# Editing a minibinder against a DUF4488 domain-containing protein

The target is a DUF4488 domain-containing protein from Alteromonadales.

Target sequence: MNLIKGLCLTLALFVSNAIAHQYEGDWQFIKGEYKTPSGEILKADNATLVAIKTVKGDKFALNNMQQGEFLGYLAGKFTLDGDKYSEHIEQGTSNEHQGKVFTFKGWLETKQEHGQEVIYWHHKGMVNGTEETEVWRKLAR

Starting binder, our first template: SEEEKELEEIFKESVRAMLDVMLEAYTEPKEDYLEWLSKQGEKVSASVKFEEVKEELKELFEEDKRKVRERG

Predicted complex (target, then binder):
Amino acid sequence: MNLIKGLCLTLALFVSNAIAHQYEGDWQFIKGEYKTPSGEILKADNATLVAIKTVKGDKFALNNMQQGEFLGYLAGKFTLDGDKYSEHIEQGTSNEHQGKVFTFKGWLETKQEHGQEVIYWHHKGMVNGTEETEVWRKLAR
Amino acid sequence: SEEEKELEEIFKESVRAMLDVMLEAYTEPKEDYLEWLSKQGEKVSASVKFEEVKEELKELFEEDKRKVRERG
Repeated sequence: MNLIKGLCLTLALFVSNAIAHQYEGDWQFIKGEYKTPSGEILKADNATLVAIKTVKGDKFALNNMQQGEFLGYLAGKFTLDGDKYSEHIEQGTSNEHQGKVFTFKGWLETKQEHGQEVIYWHHKGMVNGTEETEVWRKLAR
Repeated sequence: SEEEKELEEIFKESVRAMLDVMLEAYTEPKEDYLEWLSKQGEKVSASVKFEEVKEELKELFEEDKRKVRERG
């Protein structure tokens, strides 16, 4: 009897741990490249764009600044499916994206920089016909 | 209210992380961001903490400007 209850409790914890995942934390935008449907390539980097993505459990938030000017805030649900992740927009400073779901291929890369491990989150996908690639760096705290 | 609590907690963490990064980059947020933060404090919490955070942010950025001047 106790083993069966312990197994059920273990399964619940395992599911929780499987959702509590590799993307948890605070991430700073480093750079992005955007290929538009017309073939134009646009680039952004952290010299002018300050963007923070925060992931905690099944929640995410995106906070964007450009040259000190507030661009906006988005938040909602964060879900995983294999090597893809989805951002489900539930609230924000604009209704433009309300209720939309954006899905991307993601993976982590660990590097040694200046004697420290640094974790990068790579982002690849399509948004409104534009091919996006982005790199985010995990913040220490 | 559990969902709202989680969204409030991630909002607070997101703002904290943004301000830390901006401080490290010596980038002062403009008034539109500070006003947005003030309104969020009234909207998502009965706390006056966001007005205190707004004042603390101004102090942190003024202190950071002094550190840059002393080094340069």

Every structure and binding outcome here is predicted by computation rather than measured.

## F11M and V21W

On binder helix 1, F11 rests against target Y73, and V21 against target Q28, I52 and L139. The mutant is predicted to keep roughly the same affinity, so the template stays. M11 still reaches Y73, while W21 keeps I52 and trades its other partners for target V50. One hydrophobic arrangement seems to substitute for another.

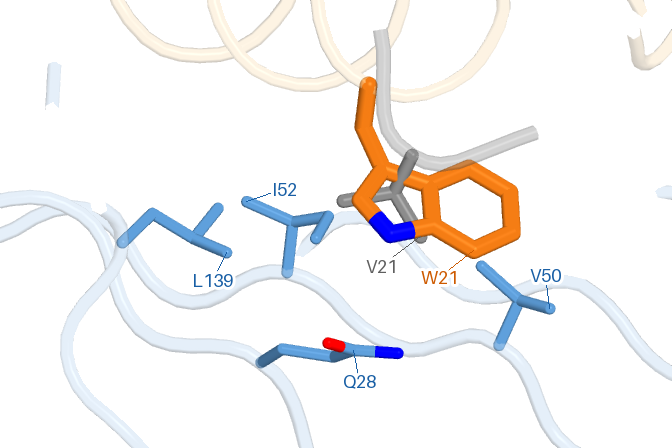
V21W beside target Q28, V50, I52 and L139, with the old side chain gray, the new one orange and the target blue. Dashes in these pictures mark polar contacts in a single prediction; the text goes by what most predictions agree on, which may be fewer bonds.

## S14G and R16V

In helix 1, S14 hydrogen-bonds to target N63 and R16 forms a salt bridge with target D26. With these edits, the complex is expected to form far less readily. Both interactions disappear, and glycine may also loosen the helix.

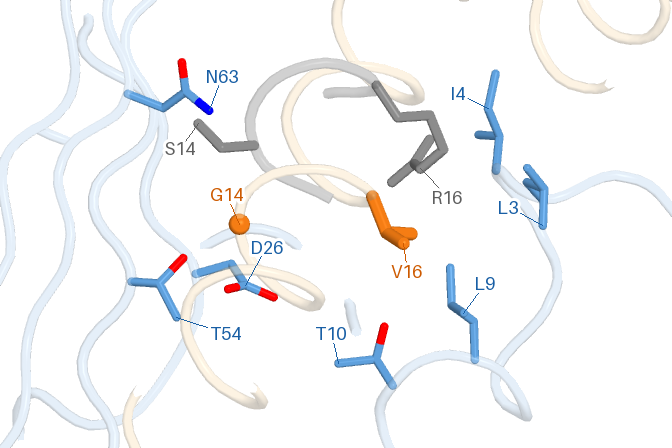
S14G and R16V with target residues including D26, T54 and N63.

## Y26R and S45T

Neither binder Y26, in a loop, nor S45, in helix 2, holds a steady target contact. In this model, the edits leave the binder better at binding, and the mutant becomes the template. The new residues make no lasting contact either, so the benefit looks indirect: binder M22 and P29 now meet target F70, and binder W36 meets target L71.

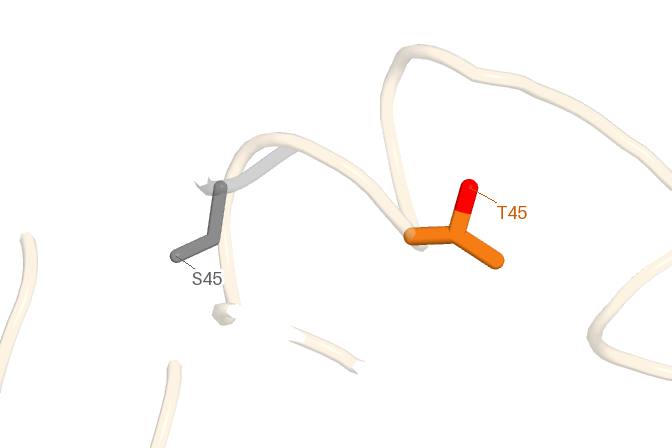
S45T, with the old binder laid onto the new pose and no target residue near enough to draw.

## M18Q and D64K

M18, in helix 1, nestles among target V50, I52, N63 and N64, while D64, in helix 3, grazes target R141. For this mutant, predicted binding deteriorates sharply. Q18 hydrogen-bonds to the backbone of V50 and N63, and K64 sits free. The new bonds apparently cannot offset losses elsewhere: binder D20 gives up its salt bridge to R141, and binder M22 and P29 leave target F70.

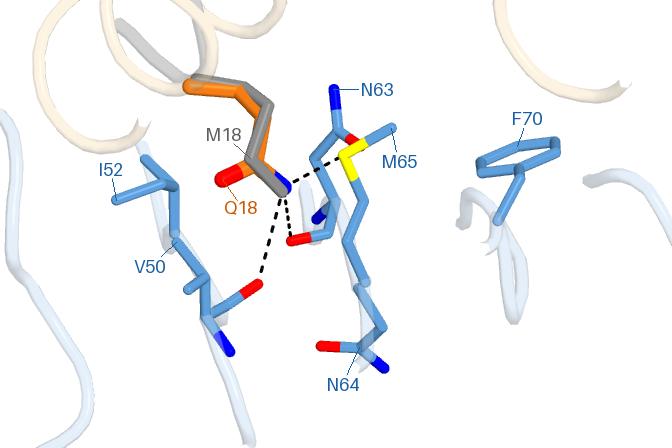
M18Q among target V50, I52, N63 and M65.

## M18Q and A46G

The same edit to the well-packed M18 comes with one at A46, a helix 2 residue off the interface. Once both are in, computed affinity is much lower. Q18 bonds to the target V50 backbone, G46 makes no steady contact, and the pose shifts. The same contacts with target F70 and R141 go, suggesting that glutamine unsettles this template's fit.

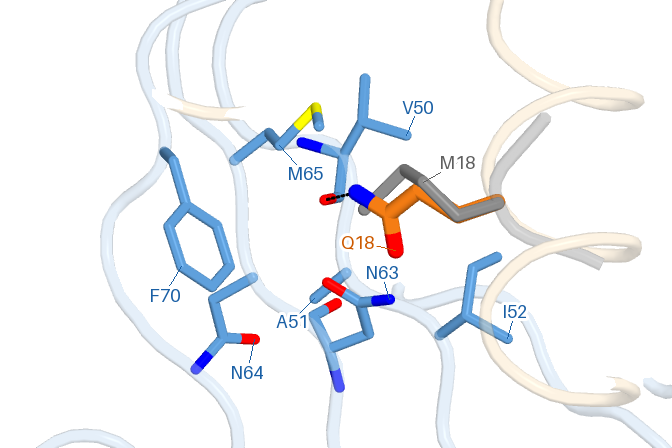
M18Q near target V50, A51, I52 and N63.

## M18Q and M22S

One helical turn beyond M18 and its patch around target I52, binder M22 lies against target M65 and F70. The mutant is predicted to lose a great deal of affinity. Q18 again finds the target V50 backbone, but S22 only brushes V50 and M65. Removing both methionines probably costs hydrophobic packing that this pose relies on.

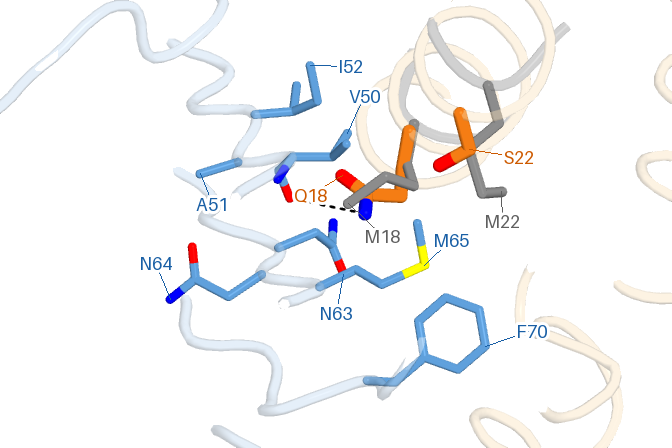
M18Q and M22S with target V50, I52, M65 and F70.

## L7S and K43Q

L7, in helix 1, contacts target K59 and Q91, while K43, in helix 2, skims target Q91, G92 and N95. After these edits, the modelled complex forms less readily. S7 hardly reaches K59, and Q43 has no stable partner. Serine is likely too small to replace leucine's packing.

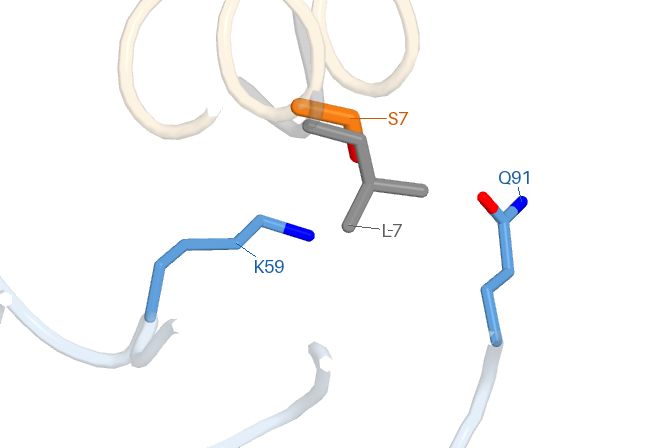
L7S beside target K59 and Q91.

## M18Q, Y33R and D64K

Y33, in helix 2, leans on target N63 and F70. Binder M18 shares N63 with it, and binder D64 grazes target R141. In this model, the three edits leave the binder better at binding, and all enter the template.

The pose shifts, bringing binder L7 onto target A75 and G76. Q18 bonds to the backbone of target V50 and N63, while R33 and K64 make no steady contact. Since M18Q with D64K fared badly on the same template, Y33R makes the difference. Perhaps removing the ring lets the binder settle where glutamine is useful.

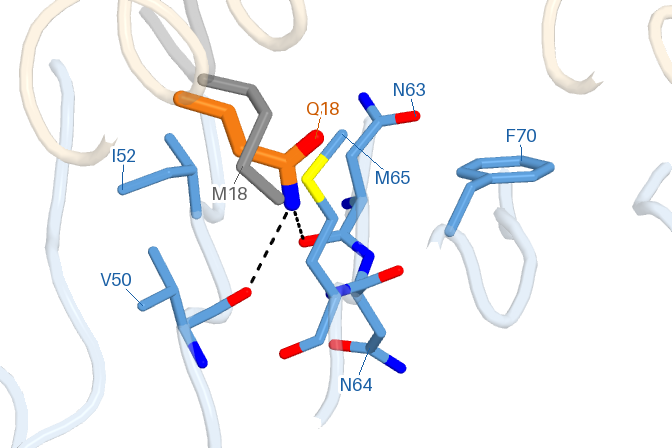
M18Q with target V50, I52, N63 and M65.

## I10K, R26H and F50D

I10, in helix 1, covers target T54, K56, K59 and F60. In the binder's loops, R26 brushes target G68 and F50 lies on target Y73 and Q91. Predicted binding persists about unchanged, and the template stays. H26 and D50 lose contact, but K10 lies along target T54, F60 and A61, its aliphatic stem plausibly standing in for isoleucine.

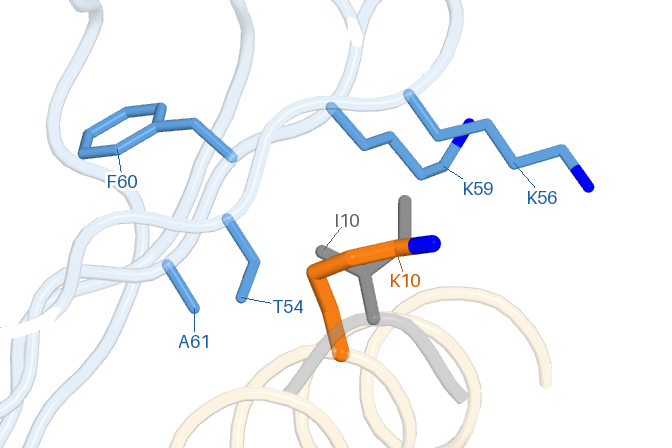
I10K over target T54, K56, K59, F60 and A61.

## L7D and W36S

Binder L7 sits on target K59, A75 and G76. W36, in helix 2, contacts target M65 and bonds to the target G68 backbone. Once these edits are in, expected affinity is far lower. The pose shifts, and S36 loses touch with the target. D7 gains a salt bridge to K59 and a hydrogen bond to target Q91, apparently poor compensation for the lost nonpolar surface.

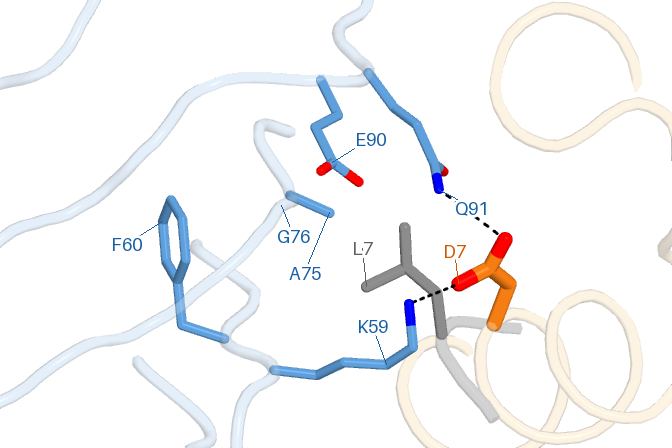
L7D among target K59, A75, G76 and Q91.

## E6S, E13D and F50Y

In helix 1, E6 pairs with target K59, and E13 lies against target T54 and the like-charged D26. Binder F50 meets target Y73 and Q91. The mutant loses predicted affinity. S6 and D13 scarcely reach their partners, and Y50 disengages. Shorter side chains may be the trouble, though the effects cannot be separated.

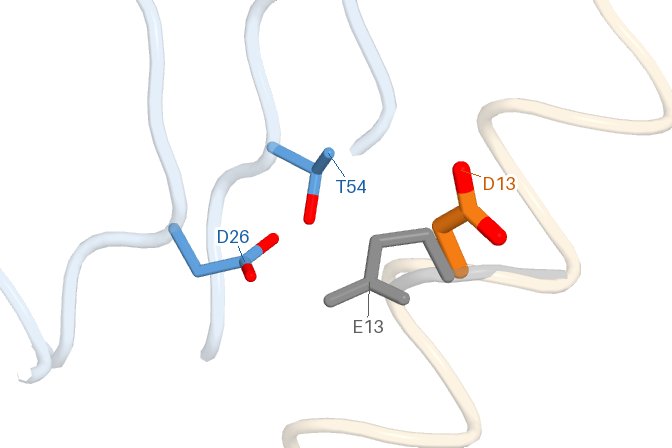
E13D beside target D26 and T54.

## Q40T and V48W

Q40, in helix 2, touches target M65 and hydrogen-bonds to target E69 and the backbone of G68 and F70. Binder loop residue V48 grazes target Y73. With these edits, the complex is predicted to form less readily. W48 settles on target Y73 and Q91, but binder F50 leaves Y73. T40 loses the hydrogen bonds, probably for lack of reach.

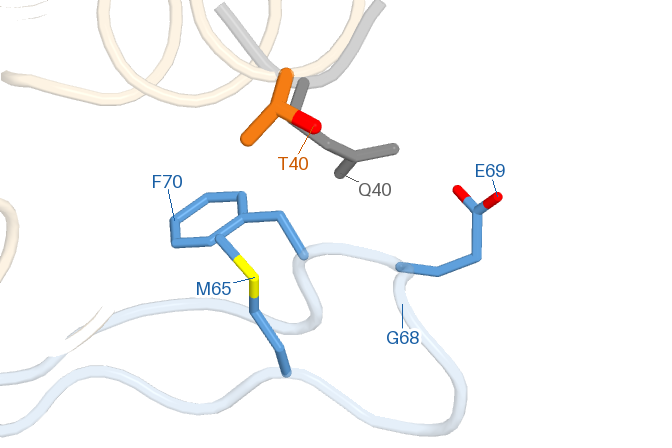
Q40T with target M65, G68, E69 and F70.

## E6L, L7F and F11W

Binder E6 and L7 both engage target K59, with L7 also on target A75 and G76, while binder F11 covers target A61, N63 and Y73. In this model, the edits leave the binder far worse at binding. No reliable pose emerges, so crowding by the larger rings is only a guess.

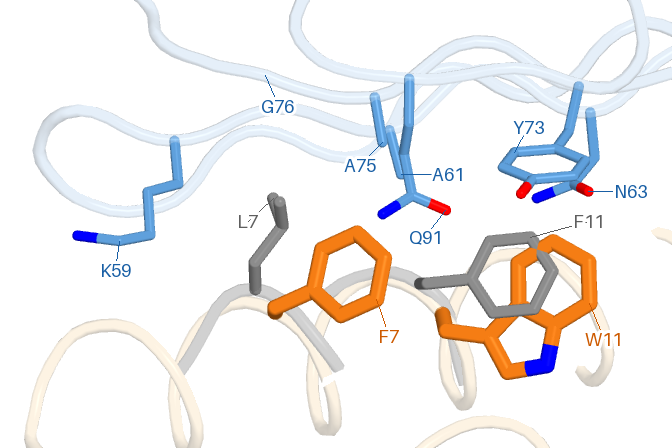
L7F and F11W laid onto the template's pose, near target K59, A61, Y73 and A75.

## K39F and K49R

K39, in helix 2, forms a salt bridge with target E69, and binder loop residue K49 hydrogen-bonds to target Y73, G92 and N95. For this mutant, computed binding deteriorates severely. The binder cannot be placed with confidence. Disruption of those polar links is plausible, but there are no new contacts to check.

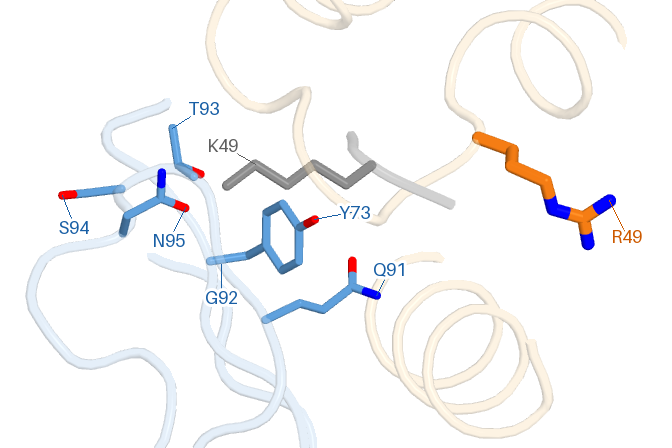
K49R laid onto the template's pose, near target Y73, G92 and N95.

## L7F and S14H

Binder L7 occupies the patch at target K59, A75 and G76, and binder S14 bonds to target N63 and the I52 backbone. Once both edits are in, predicted affinity is much lower. Yet contacts spread: F7 adds target K77, E90 and Q91, and H14 reaches target T54, A61 and L62. Binder F11, however, loses A61 and N63, so the added bulk may spoil the helix's seating on the target strands.

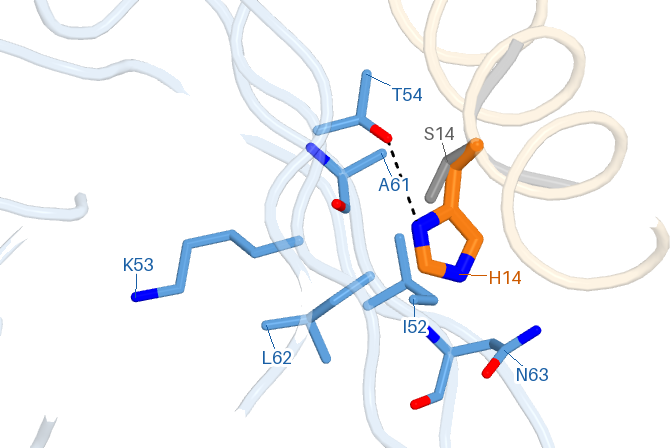
S14H among target I52, T54, A61 and N63.

## E3D and R26G

E3, early in helix 1, touches target K59 and pairs with target K77, while binder R26 skims target G68. The mutant is expected to lose much of its affinity. D3 pairs with K59 instead, G26 has no partner, and the pose shifts, taking binder L7 off target A75 and G76. Either the shorter acid or a more flexible loop could be responsible.

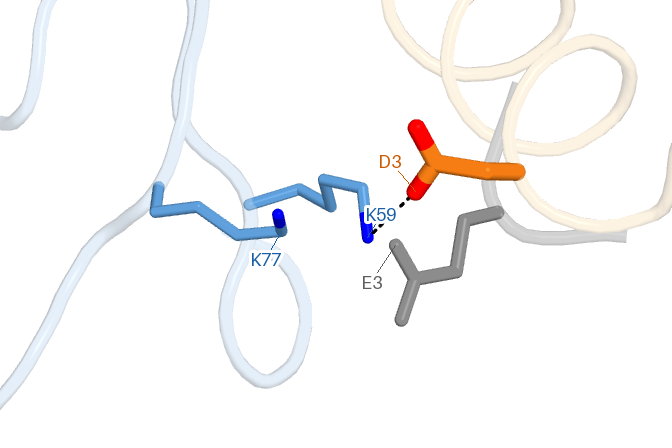
E3D with target K59 and K77.

## M22S and F50D

In this template, M22 rests on target V50 and M65, and binder F50 on target Y73 and Q91. With both edits, the modelled complex forms more readily, and the mutant becomes the template. S22 keeps only glancing contact and D50 none, so local contacts do not explain the gain. Binder E4 and L7 now reach Q91, perhaps using room that F50 vacates, though they also did so in the earlier, neutral mutant carrying F50D.

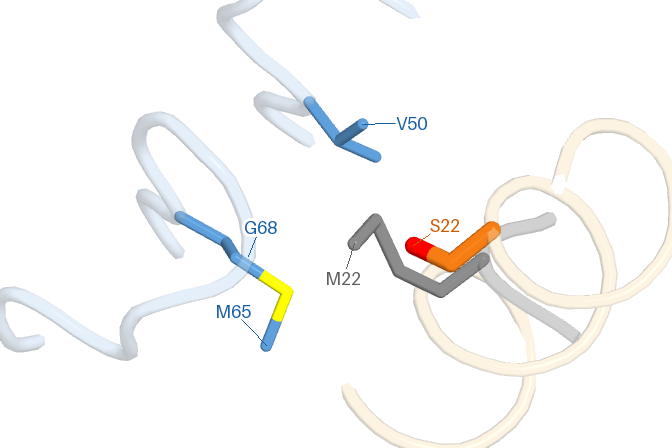
M22S near target V50, M65 and G68.

## E6Y and V15K

In helix 1, E6 lies along target K59 in a salt bridge, and V15 just reaches target N63. Predicted binding stays about the same, and the template is kept. Y6 retains the packing without the charge pair, while K15 bonds to N63 and meets target F70. Gain and loss may cancel.

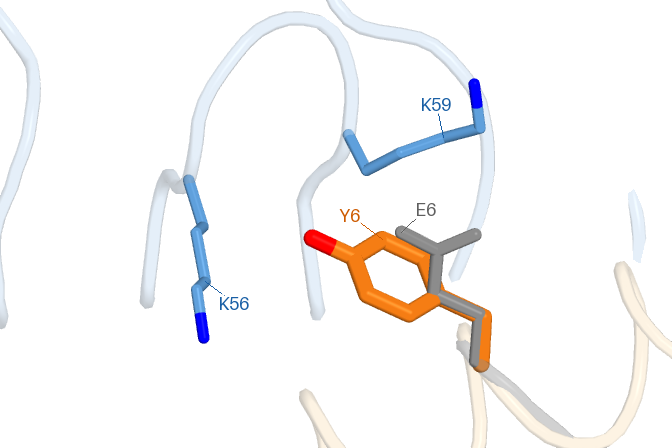
E6Y beside target K56 and K59.

## I10V and K43R

Binder I10 covers target T54, K59, F60 and A61, and binder K43 now pairs with target E69. Once these edits are in, computed affinity is essentially unchanged, so the template stands. V10 keeps the same partners, and R43 keeps the salt bridge while adding a bond to the target F70 backbone. Both seem to preserve the chemistry that matters.

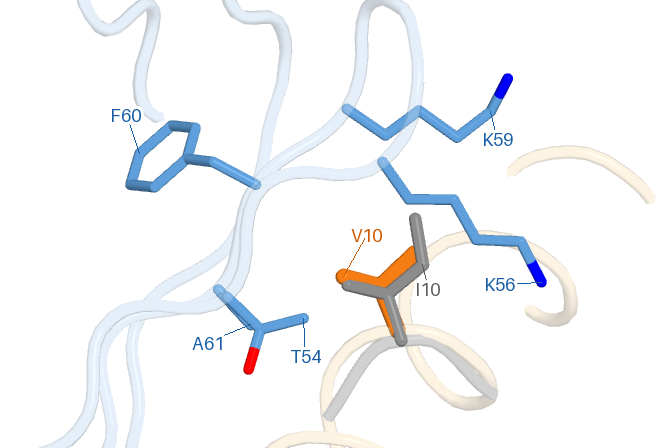
I10V over target T54, K59, F60 and A61.

## What this target wants from a binder

The best design carries M18Q, M22S, Y26R, Y33R, S45T, F50D and D64K. It is predicted to bind far better than the start, with a confidently modelled interface.

Final binder: SEEEKELEEIFKESVRAQLDVSLEARTEPKEDRLEWLSKQGEKVTASVKDEEVKEELKELFEEKKRKVRERG

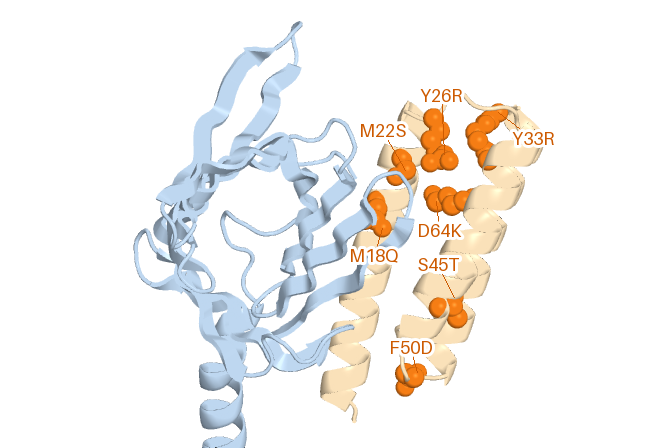
The final complex, with the target pale blue, the binder pale orange and side chains that differ from the start as orange spheres.

The predictions favor a hydrophobic face on helix 1, laid across the target's strands. That means leucine at 7 against target K59, A75 and G76, an aliphatic stretch at 10 over target T54 and F60, and nonpolar residues at 11 and 21 against target Y73 and V50, respectively. They also favor a small serine at 14 bonding to target N63, and glutamate at 3 reaching target K77. Glutamine at 18 bonds to the target backbone, but is favored only alongside Y33R.

On helix 2, the predictions favor tryptophan at 36, glutamine at 40 and a positive charge at 43, together engaging target M65 and G68 through F70.

They disfavor mutants with small, acidic or aromatic residues at 7, glycine or histidine at 14, or shortened side chains at 3, 13, 36 and 40, as well as K39F with K49R. All these edits came with others, so individual blame is uncertain. Extra contacts alone do not secure better predicted binding, and an edit is best judged in the pose of the template that receives it.